The target is a HEAT repeat domain-containing protein from Candidatus Thorarchaeota.

Target sequence: MPSPEWNRFLENYFGDPYMMWHDGIDEKSVTFLKGKEREKAEDMLIDLLEEGSRYGAIGLRELRSDKAVPILEVLLNDSPGTLAIEIAVALSLIKNSLEYVPKIITALKESRFWFVRIDAARALRRFPSEKVLTSLFETVAKDPDYLVRNHASESILFLHGLQPNISMHKEIFRLMIIEFNPKDKSSIKDALRQYRRCADMIRELVERDGQLRKGPIIEDIWHWKD

Starting nanobody, numbered sequentially like the target: QVQLVESGGGLVQSGDSLRLSCTASGRLSDFIYLGWYRQAPGKRRELVADIVLGIEINYADSVKGRFTISRDNTKDTVYLQMNSLKPEDTAVYYCNAVSILSGREYWGKGTQVTVSS

All structures and binding effects here are computed, not measured, and may be mistaken.

## Candidate 1

I32V+S102R changes the binder's Ile32 in CDR1, which rests on target Trp21 and Phe115, and Ser102 in CDR3, which touches target Gly52 and shares a backbone hydrogen bond with Leu83. Carrying both swaps, the binder is predicted to interact far more weakly than the incumbent, the starting design. No reliable pose emerges. Arginine may be too long for this close backbone approach, though valine also removes some hydrophobic surface.

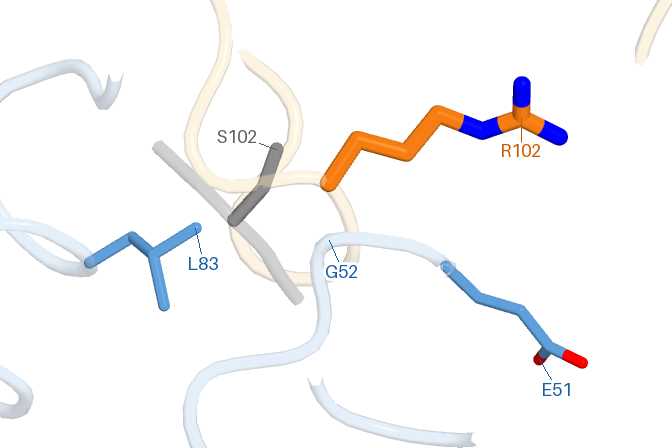
S102R overlaid on the earlier pose near target Glu51, Gly52 and Leu83, with the old side chain gray, the new one orange and target residues blue. The close-ups each come from a single predicted structure, whose polar contacts are dashed; a bond that most other predictions lack is treated as absent in the text.

## Candidate 2

S29T+G103D replaces two peripheral binder residues: Ser29 in CDR1 grazes target Tyr18, and Gly103 in CDR3 grazes Pro80 and Thr82. Once these are in the sequence, expected affinity is far lower. The binder's placement becomes uncertain. One possible cause is the cost of bringing a charged aspartate against an uncharged patch.

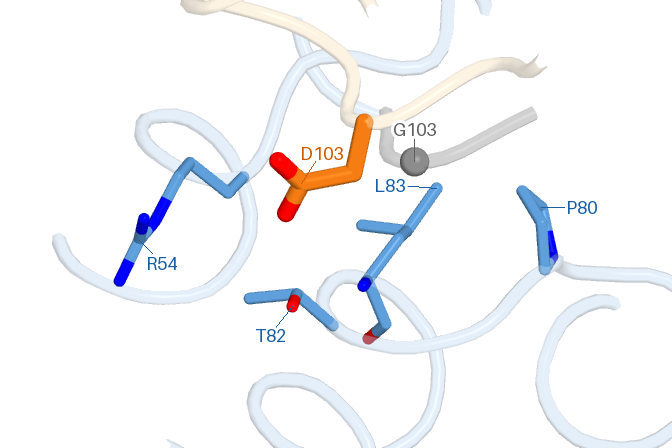
G103D near target Arg54, Pro80, Thr82 and Leu83.

## Candidate 3

D30L+L53M alters the binder's Asp30 in CDR1, which just reaches target Pro17, and Leu53 in CDR2, which lies against Trp21. Swapping these in leaves a far stronger predicted binder, the new incumbent.

Leu30 covers target Pro17 and Tyr18, while Met53 spans Trp21 and Trp114. Binder Ile100 gives up Pro17 and Tyr18, and Ser102 gains a backbone hydrogen bond to target Gly52. Trading a charge for a hydrophobe beside these rings probably helps, as may methionine's flexible reach, but their shares cannot be separated.

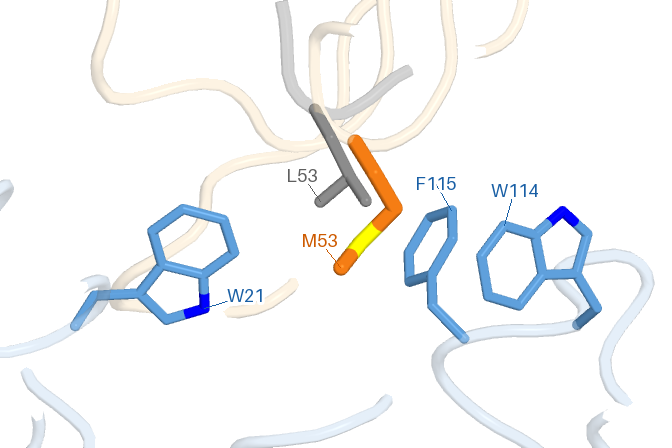
L53M beside target Trp21, Trp114 and Phe115.

## Candidate 4

R27H+R104V removes two binder arginines: Arg27 in CDR1 forms a salt bridge with target Asp16, and Arg104 in CDR3 leans on Pro80. The pair makes modelled binding much weaker. Neither replacement keeps a steady contact, and binder Leu30 leaves target Tyr18. The shorter side chains probably cannot reach, and a mostly neutral histidine is a poor partner for aspartate.

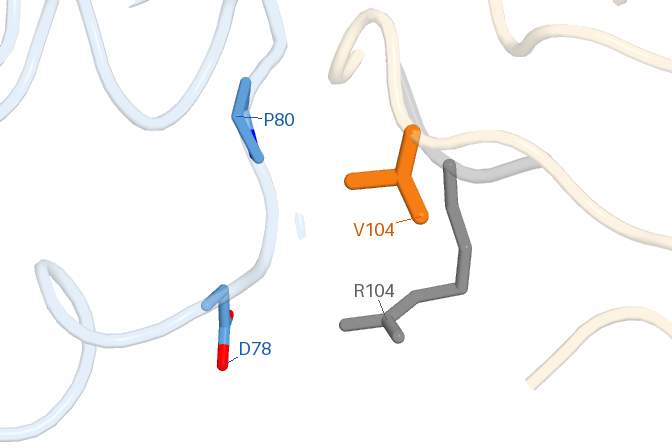
R104V near target Asp78 and Pro80.

## Candidate 5

S102I+G103V changes adjacent CDR3 residues: Ser102, which hydrogen-bonds through its backbone to target Gly52, and Gly103, which skims Pro80. With both in place, the binder is predicted to bind far worse. It finds no dependable pose. Two consecutive beta-branched residues may crowd the target or restrict the loop's shape.

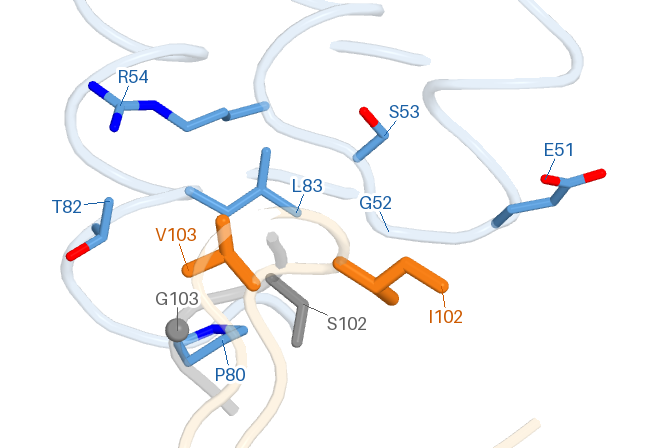
S102I+G103V among target Gly52, Ser53, Arg54, Pro80, Thr82 and Leu83.

## Candidate 6

S29G+Y33H acts on CDR1, where Ser29 brushes target Tyr18 and Tyr33 lies across Phe113 and Phe115. Carrying these swaps, the binder forms a far weaker computed interaction than the incumbent.

Gly29 remains marginal, and His33 keeps only Phe115. Binder Val52 also loses target Phe115, and Asn96 loses its hydrogen bond to target Arg112. A smaller, more polar ring probably covers the phenylalanines less well, although glycine could also loosen the loop.

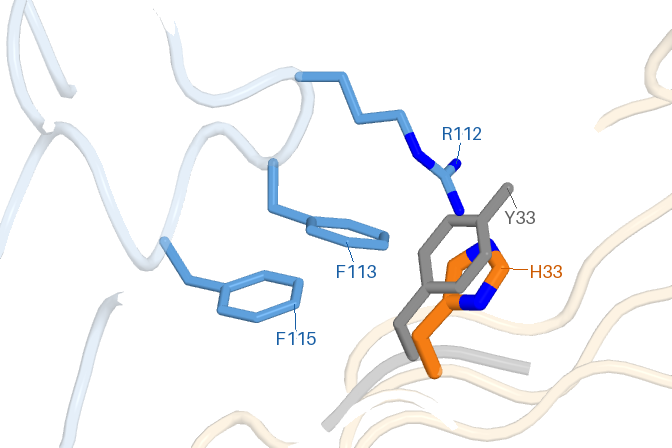
Y33H beside target Arg112, Phe113 and Phe115.

## Candidate 7

I32Y+R104H replaces binder Ile32, set against target Trp21 and Phe115, and Arg104, against Pro80. Once both are present, predicted affinity is lower. Tyr32 keeps both aromatic partners and adds hydrogen bonds to target Arg54 and Thr82, while His104 still meets Pro80. Binder Ser102 shifts from target Gly52 to Leu83. These contacts do not readily explain the decline.

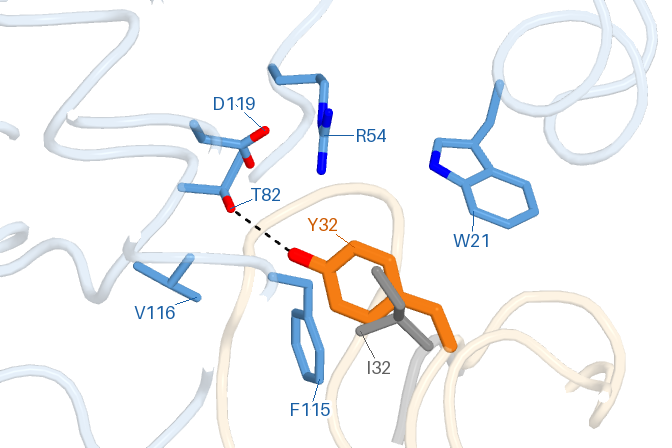
I32Y among target Trp21, Arg54, Thr82 and Phe115.

## Candidate 8

I100Q+S102L changes CDR3 at Ile100, which contacts target Trp21, and Ser102, which sits against Gly52. Swapping these in is expected to leave a much weaker binder. The complex has no trustworthy arrangement. Glutamine puts a polar amide at a hydrophobic contact and leucine adds bulk near the target backbone, so either could be responsible.

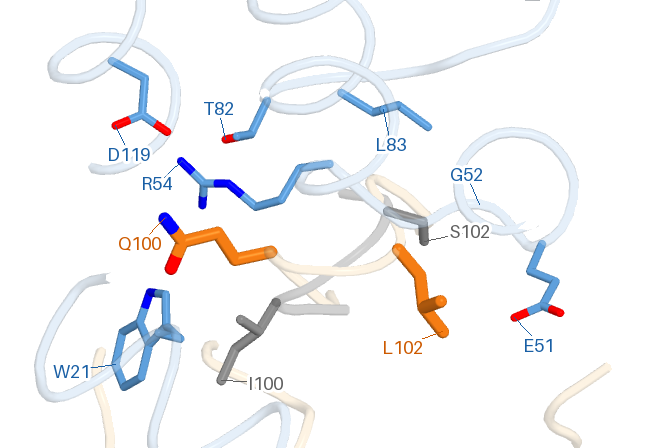
I100Q+S102L overlaid on the earlier pose near target Trp21, Gly52, Arg54 and Leu83.

## Candidate 9

L101H+E105D alters two CDR3 residues. Leu101 touches target Pro17 and Tyr55 and shares a backbone hydrogen bond with Arg54, while Glu105 forms a salt bridge with Arg112 and rests on Phe113. The swaps make predicted binding far weaker.

His101 retains leucine's partners, and Asp105 keeps the salt bridge but loses Phe113. Binder Ser102 again moves from target Gly52 to Leu83. The visible changes are modest for so large a drop, which may reflect poorer nonpolar packing at both swapped positions.

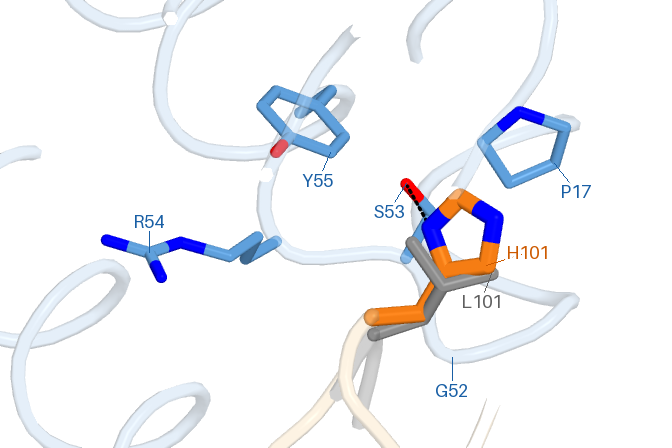
L101H beside target Pro17, Arg54 and Tyr55.

## Candidate 10

I32E+L101V replaces binder Ile32, at target Trp21 and Phe115, and Leu101, at Pro17, Arg54 and Tyr55. With these in place, modelled binding is far worse. No convincing pose remains. Burying glutamate between aromatic rings is probably costly, and valine may fall short of the surface that leucine reaches.

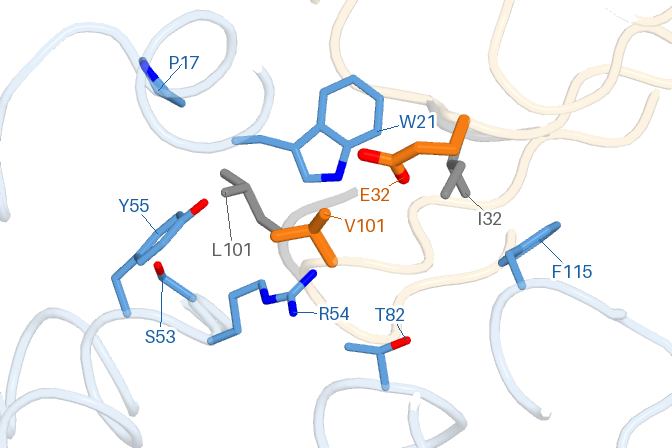
I32E+L101V overlaid on the earlier pose near target Pro17, Trp21, Tyr55 and Phe115.

## Candidate 11

Y33D+S102H changes binder Tyr33, which covers target Phe113 and Phe115, and Ser102, which bonds to the Gly52 backbone. Carrying the pair, the binder is predicted to interact far more weakly than the incumbent. Its position cannot be established. Aspartate likely suits the phenylalanines poorly, and histidine is another bulky residue where serine may fit more easily.

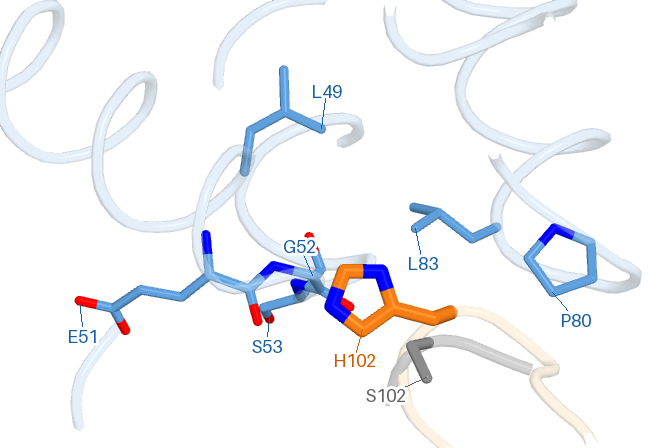
S102H overlaid on the earlier pose near target Glu51, Gly52, Ser53 and Leu83.

## Candidate 12

S29Y+V52Y enlarges binder Ser29, at the edge of target Tyr18, and Val52 in CDR2, which meets Trp114 and Phe115. Once the tyrosines are in, computed affinity is far lower.

Tyr29 settles against target Tyr18 and hydrogen-bonds to Asp16, while binder Arg27 loses its salt bridge to that aspartate. Tyr52 gains no partners, and binder Ser102 moves its backbone bond from target Gly52 to Leu83. The larger rings may displace existing interactions more than they add useful ones.

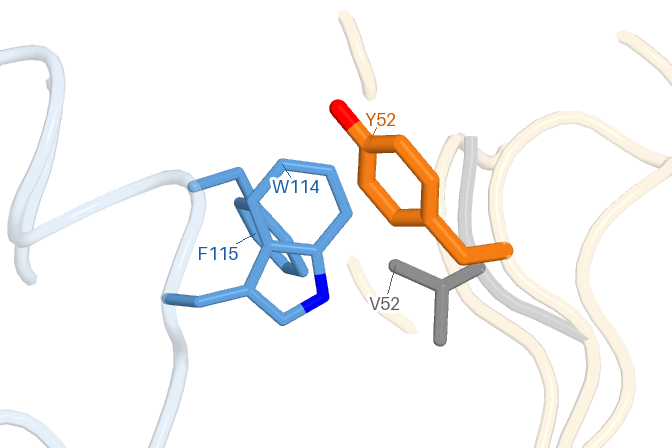
V52Y beside target Trp114 and Phe115.

## Candidate 13

L30N+G103S replaces binder Leu30, which covers target Pro17 and Tyr18, and Gly103, which makes only glancing contact with Pro80. Swapping these in leaves a weaker predicted binder.

Asn30 hardly reaches Pro17, whereas Ser103 nestles against target Gly81 and Thr82 and hydrogen-bonds to the latter. The binder also loses Arg27's salt bridge and Ser102's backbone bond to target Gly52. These losses, with the missing hydrophobic cover at position 30, probably outweigh the new contacts.

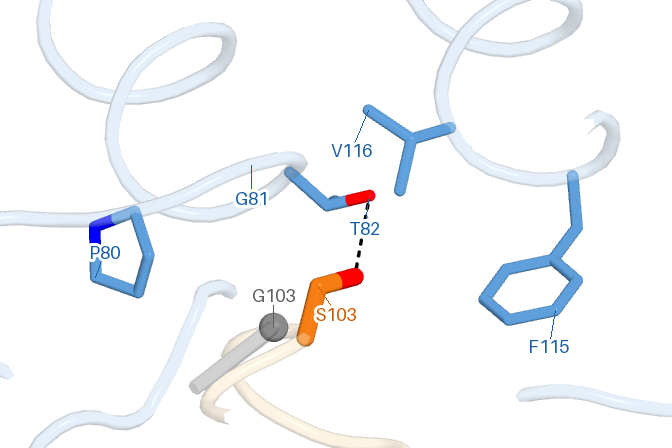
G103S near target Pro80, Gly81 and Thr82.

## Candidate 14

L101G+S102A trims the CDR3 stretch whose backbone bonds to target Arg54 and Gly52, with Leu101 also touching Pro17 and Tyr55. This makes expected binding much weaker. Gly101 only grazes target Trp21 and Arg54, Ala102 only grazes Gly52 through Arg54, and both backbone bonds disappear. Leucine's side chain may be what holds this stretch in position for backbone pairing.

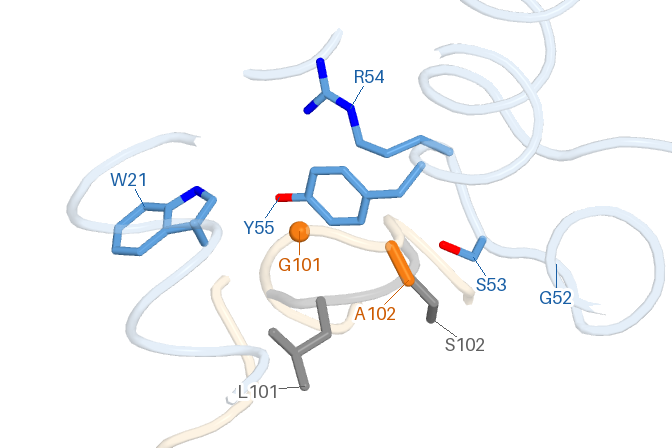
L101G+S102A, with the old binder overlaid on the new pose, near target Trp21, Gly52, Ser53, Arg54 and Tyr55.

## Candidate 15

S102N+G103S changes binder Ser102, bonded to target Gly52, and Gly103, loosely beside Pro80. With both in place, the binder is predicted to bind worse.

Asn102 hydrogen-bonds to the Gly52 backbone and touches target Leu83. Ser103 meets target Gly81 and bonds to both the backbone and side chain of Thr82. However, binder Asn96 loses its bond to target Arg112, and Leu101 leaves Pro17. The local gains may come at the expense of how the rest of CDR3 sits.

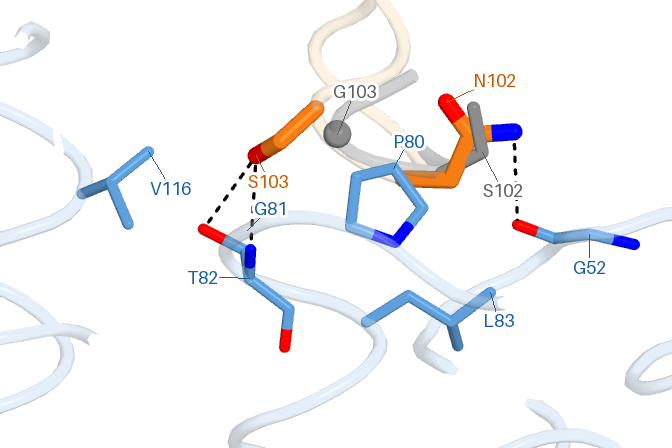
S102N+G103S among target Gly52, Gly81, Thr82 and Leu83.

## Candidate 16

S29T+E56R alters binder Ser29, which skims target Tyr18, and Glu56 in CDR2, which skims Trp114. Carrying these swaps, the binder forms a stronger predicted interaction and becomes the incumbent.

Arg56 lies along Trp114 and forms a salt bridge with target Asp145, while Thr29 stays peripheral. Binder Ile55 now engages target Trp21 and Trp114, Met53 trades Trp114 for Tyr18, and Leu30 leaves Tyr18. The charge reversal is the likelier contributor, since arginine complements both an aromatic face and a nearby acid, but it is not tested alone. Thr29's presence here also points to Asp103 as the likelier problem in candidate 2.

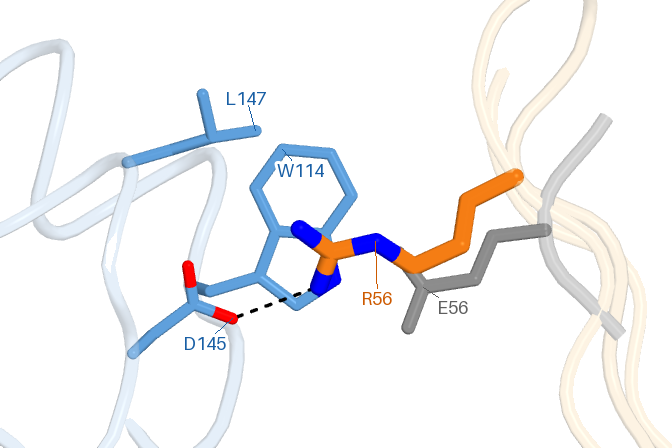
E56R beside target Trp114, Asp145 and Leu147.

## Candidate 17

I55V+G103T changes binder Ile55 in CDR2, against target Trp21 and Trp114, and Gly103, at the fringe of Pro80. Once these are in the sequence, predicted affinity is higher, and both are kept.

Val55 retains only Trp114. Thr103 hydrogen-bonds to the backbone of target Thr82 and fits against Thr82 and Val116. Binder Ile100 gains a backbone hydrogen bond to target Arg54, and Ser102 touches Leu83. Threonine may suit this site by combining a hydroxyl, as in serine, with a methyl group for packing, though Val55 could also contribute.

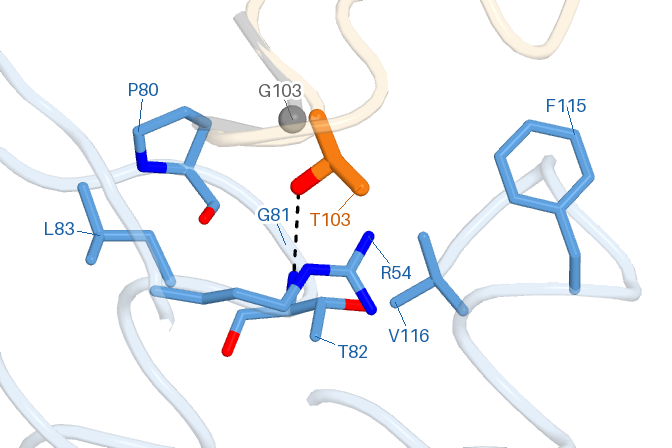
G103T among target Arg54, Thr82, Leu83 and Val116.

## What the target favors

Candidate 17 is the best design overall. It carries S29T+D30L+L53M+I55V+E56R+G103T and is predicted to bind far better than the start, with a confidently modelled interface.

Final sequence: QVQLVESGGGLVQSGDSLRLSCTASGRLTLFIYLGWYRQAPGKRRELVADIVMGVRINYADSVKGRFTISRDNTKDTVYLQMNSLKPEDTAVYYCNAVSILSTREYWGKGTQVTVSS

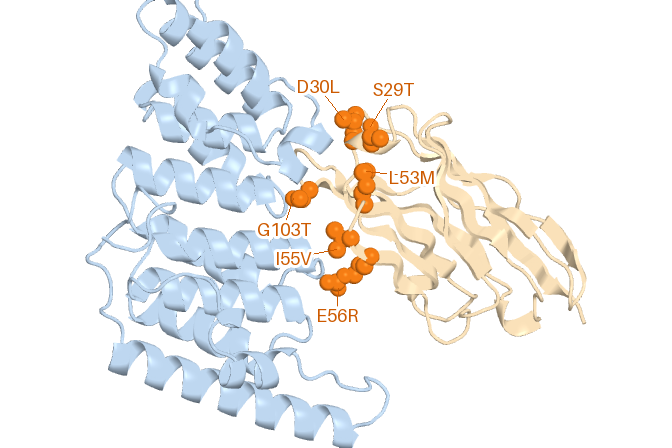
The final complex, with the target pale blue, the binder pale orange and side chains that differ from the start shown as orange spheres.

The predictions favor hydrophobic cover for the target's exposed rings. Binder Leu30, Met53, Ile100 and Leu101 share target Pro17, Tyr18, Trp21 and Tyr55. Binder Ile32, Tyr33, Val52, Val55 and Val98 extend that cover from target Trp21 across Phe113, Trp114 and Phe115.

Polar contacts flank this core. Target Arg112 takes a salt bridge from binder Glu105 and hydrogen bonds from Tyr37 and Asn96, and target Asp145 pairs with binder Arg56. In CDR3, the favored arrangement has backbone bonds from positions 100 and 101 to target Arg54, a small serine at 102, threonine at 103 against target Thr82, and Arg104 reaching Pro80.

The predictions disfavor designs with bulk at binder position 102, acids at 32, 33 or 103, or smaller or more polar residues at 30, 33, 100 and 101. Every swap comes paired with another, so these single-position preferences are inferences. Extra hydrogen bonds alone do not ensure better predicted binding, and they appear most useful when the surrounding packing survives.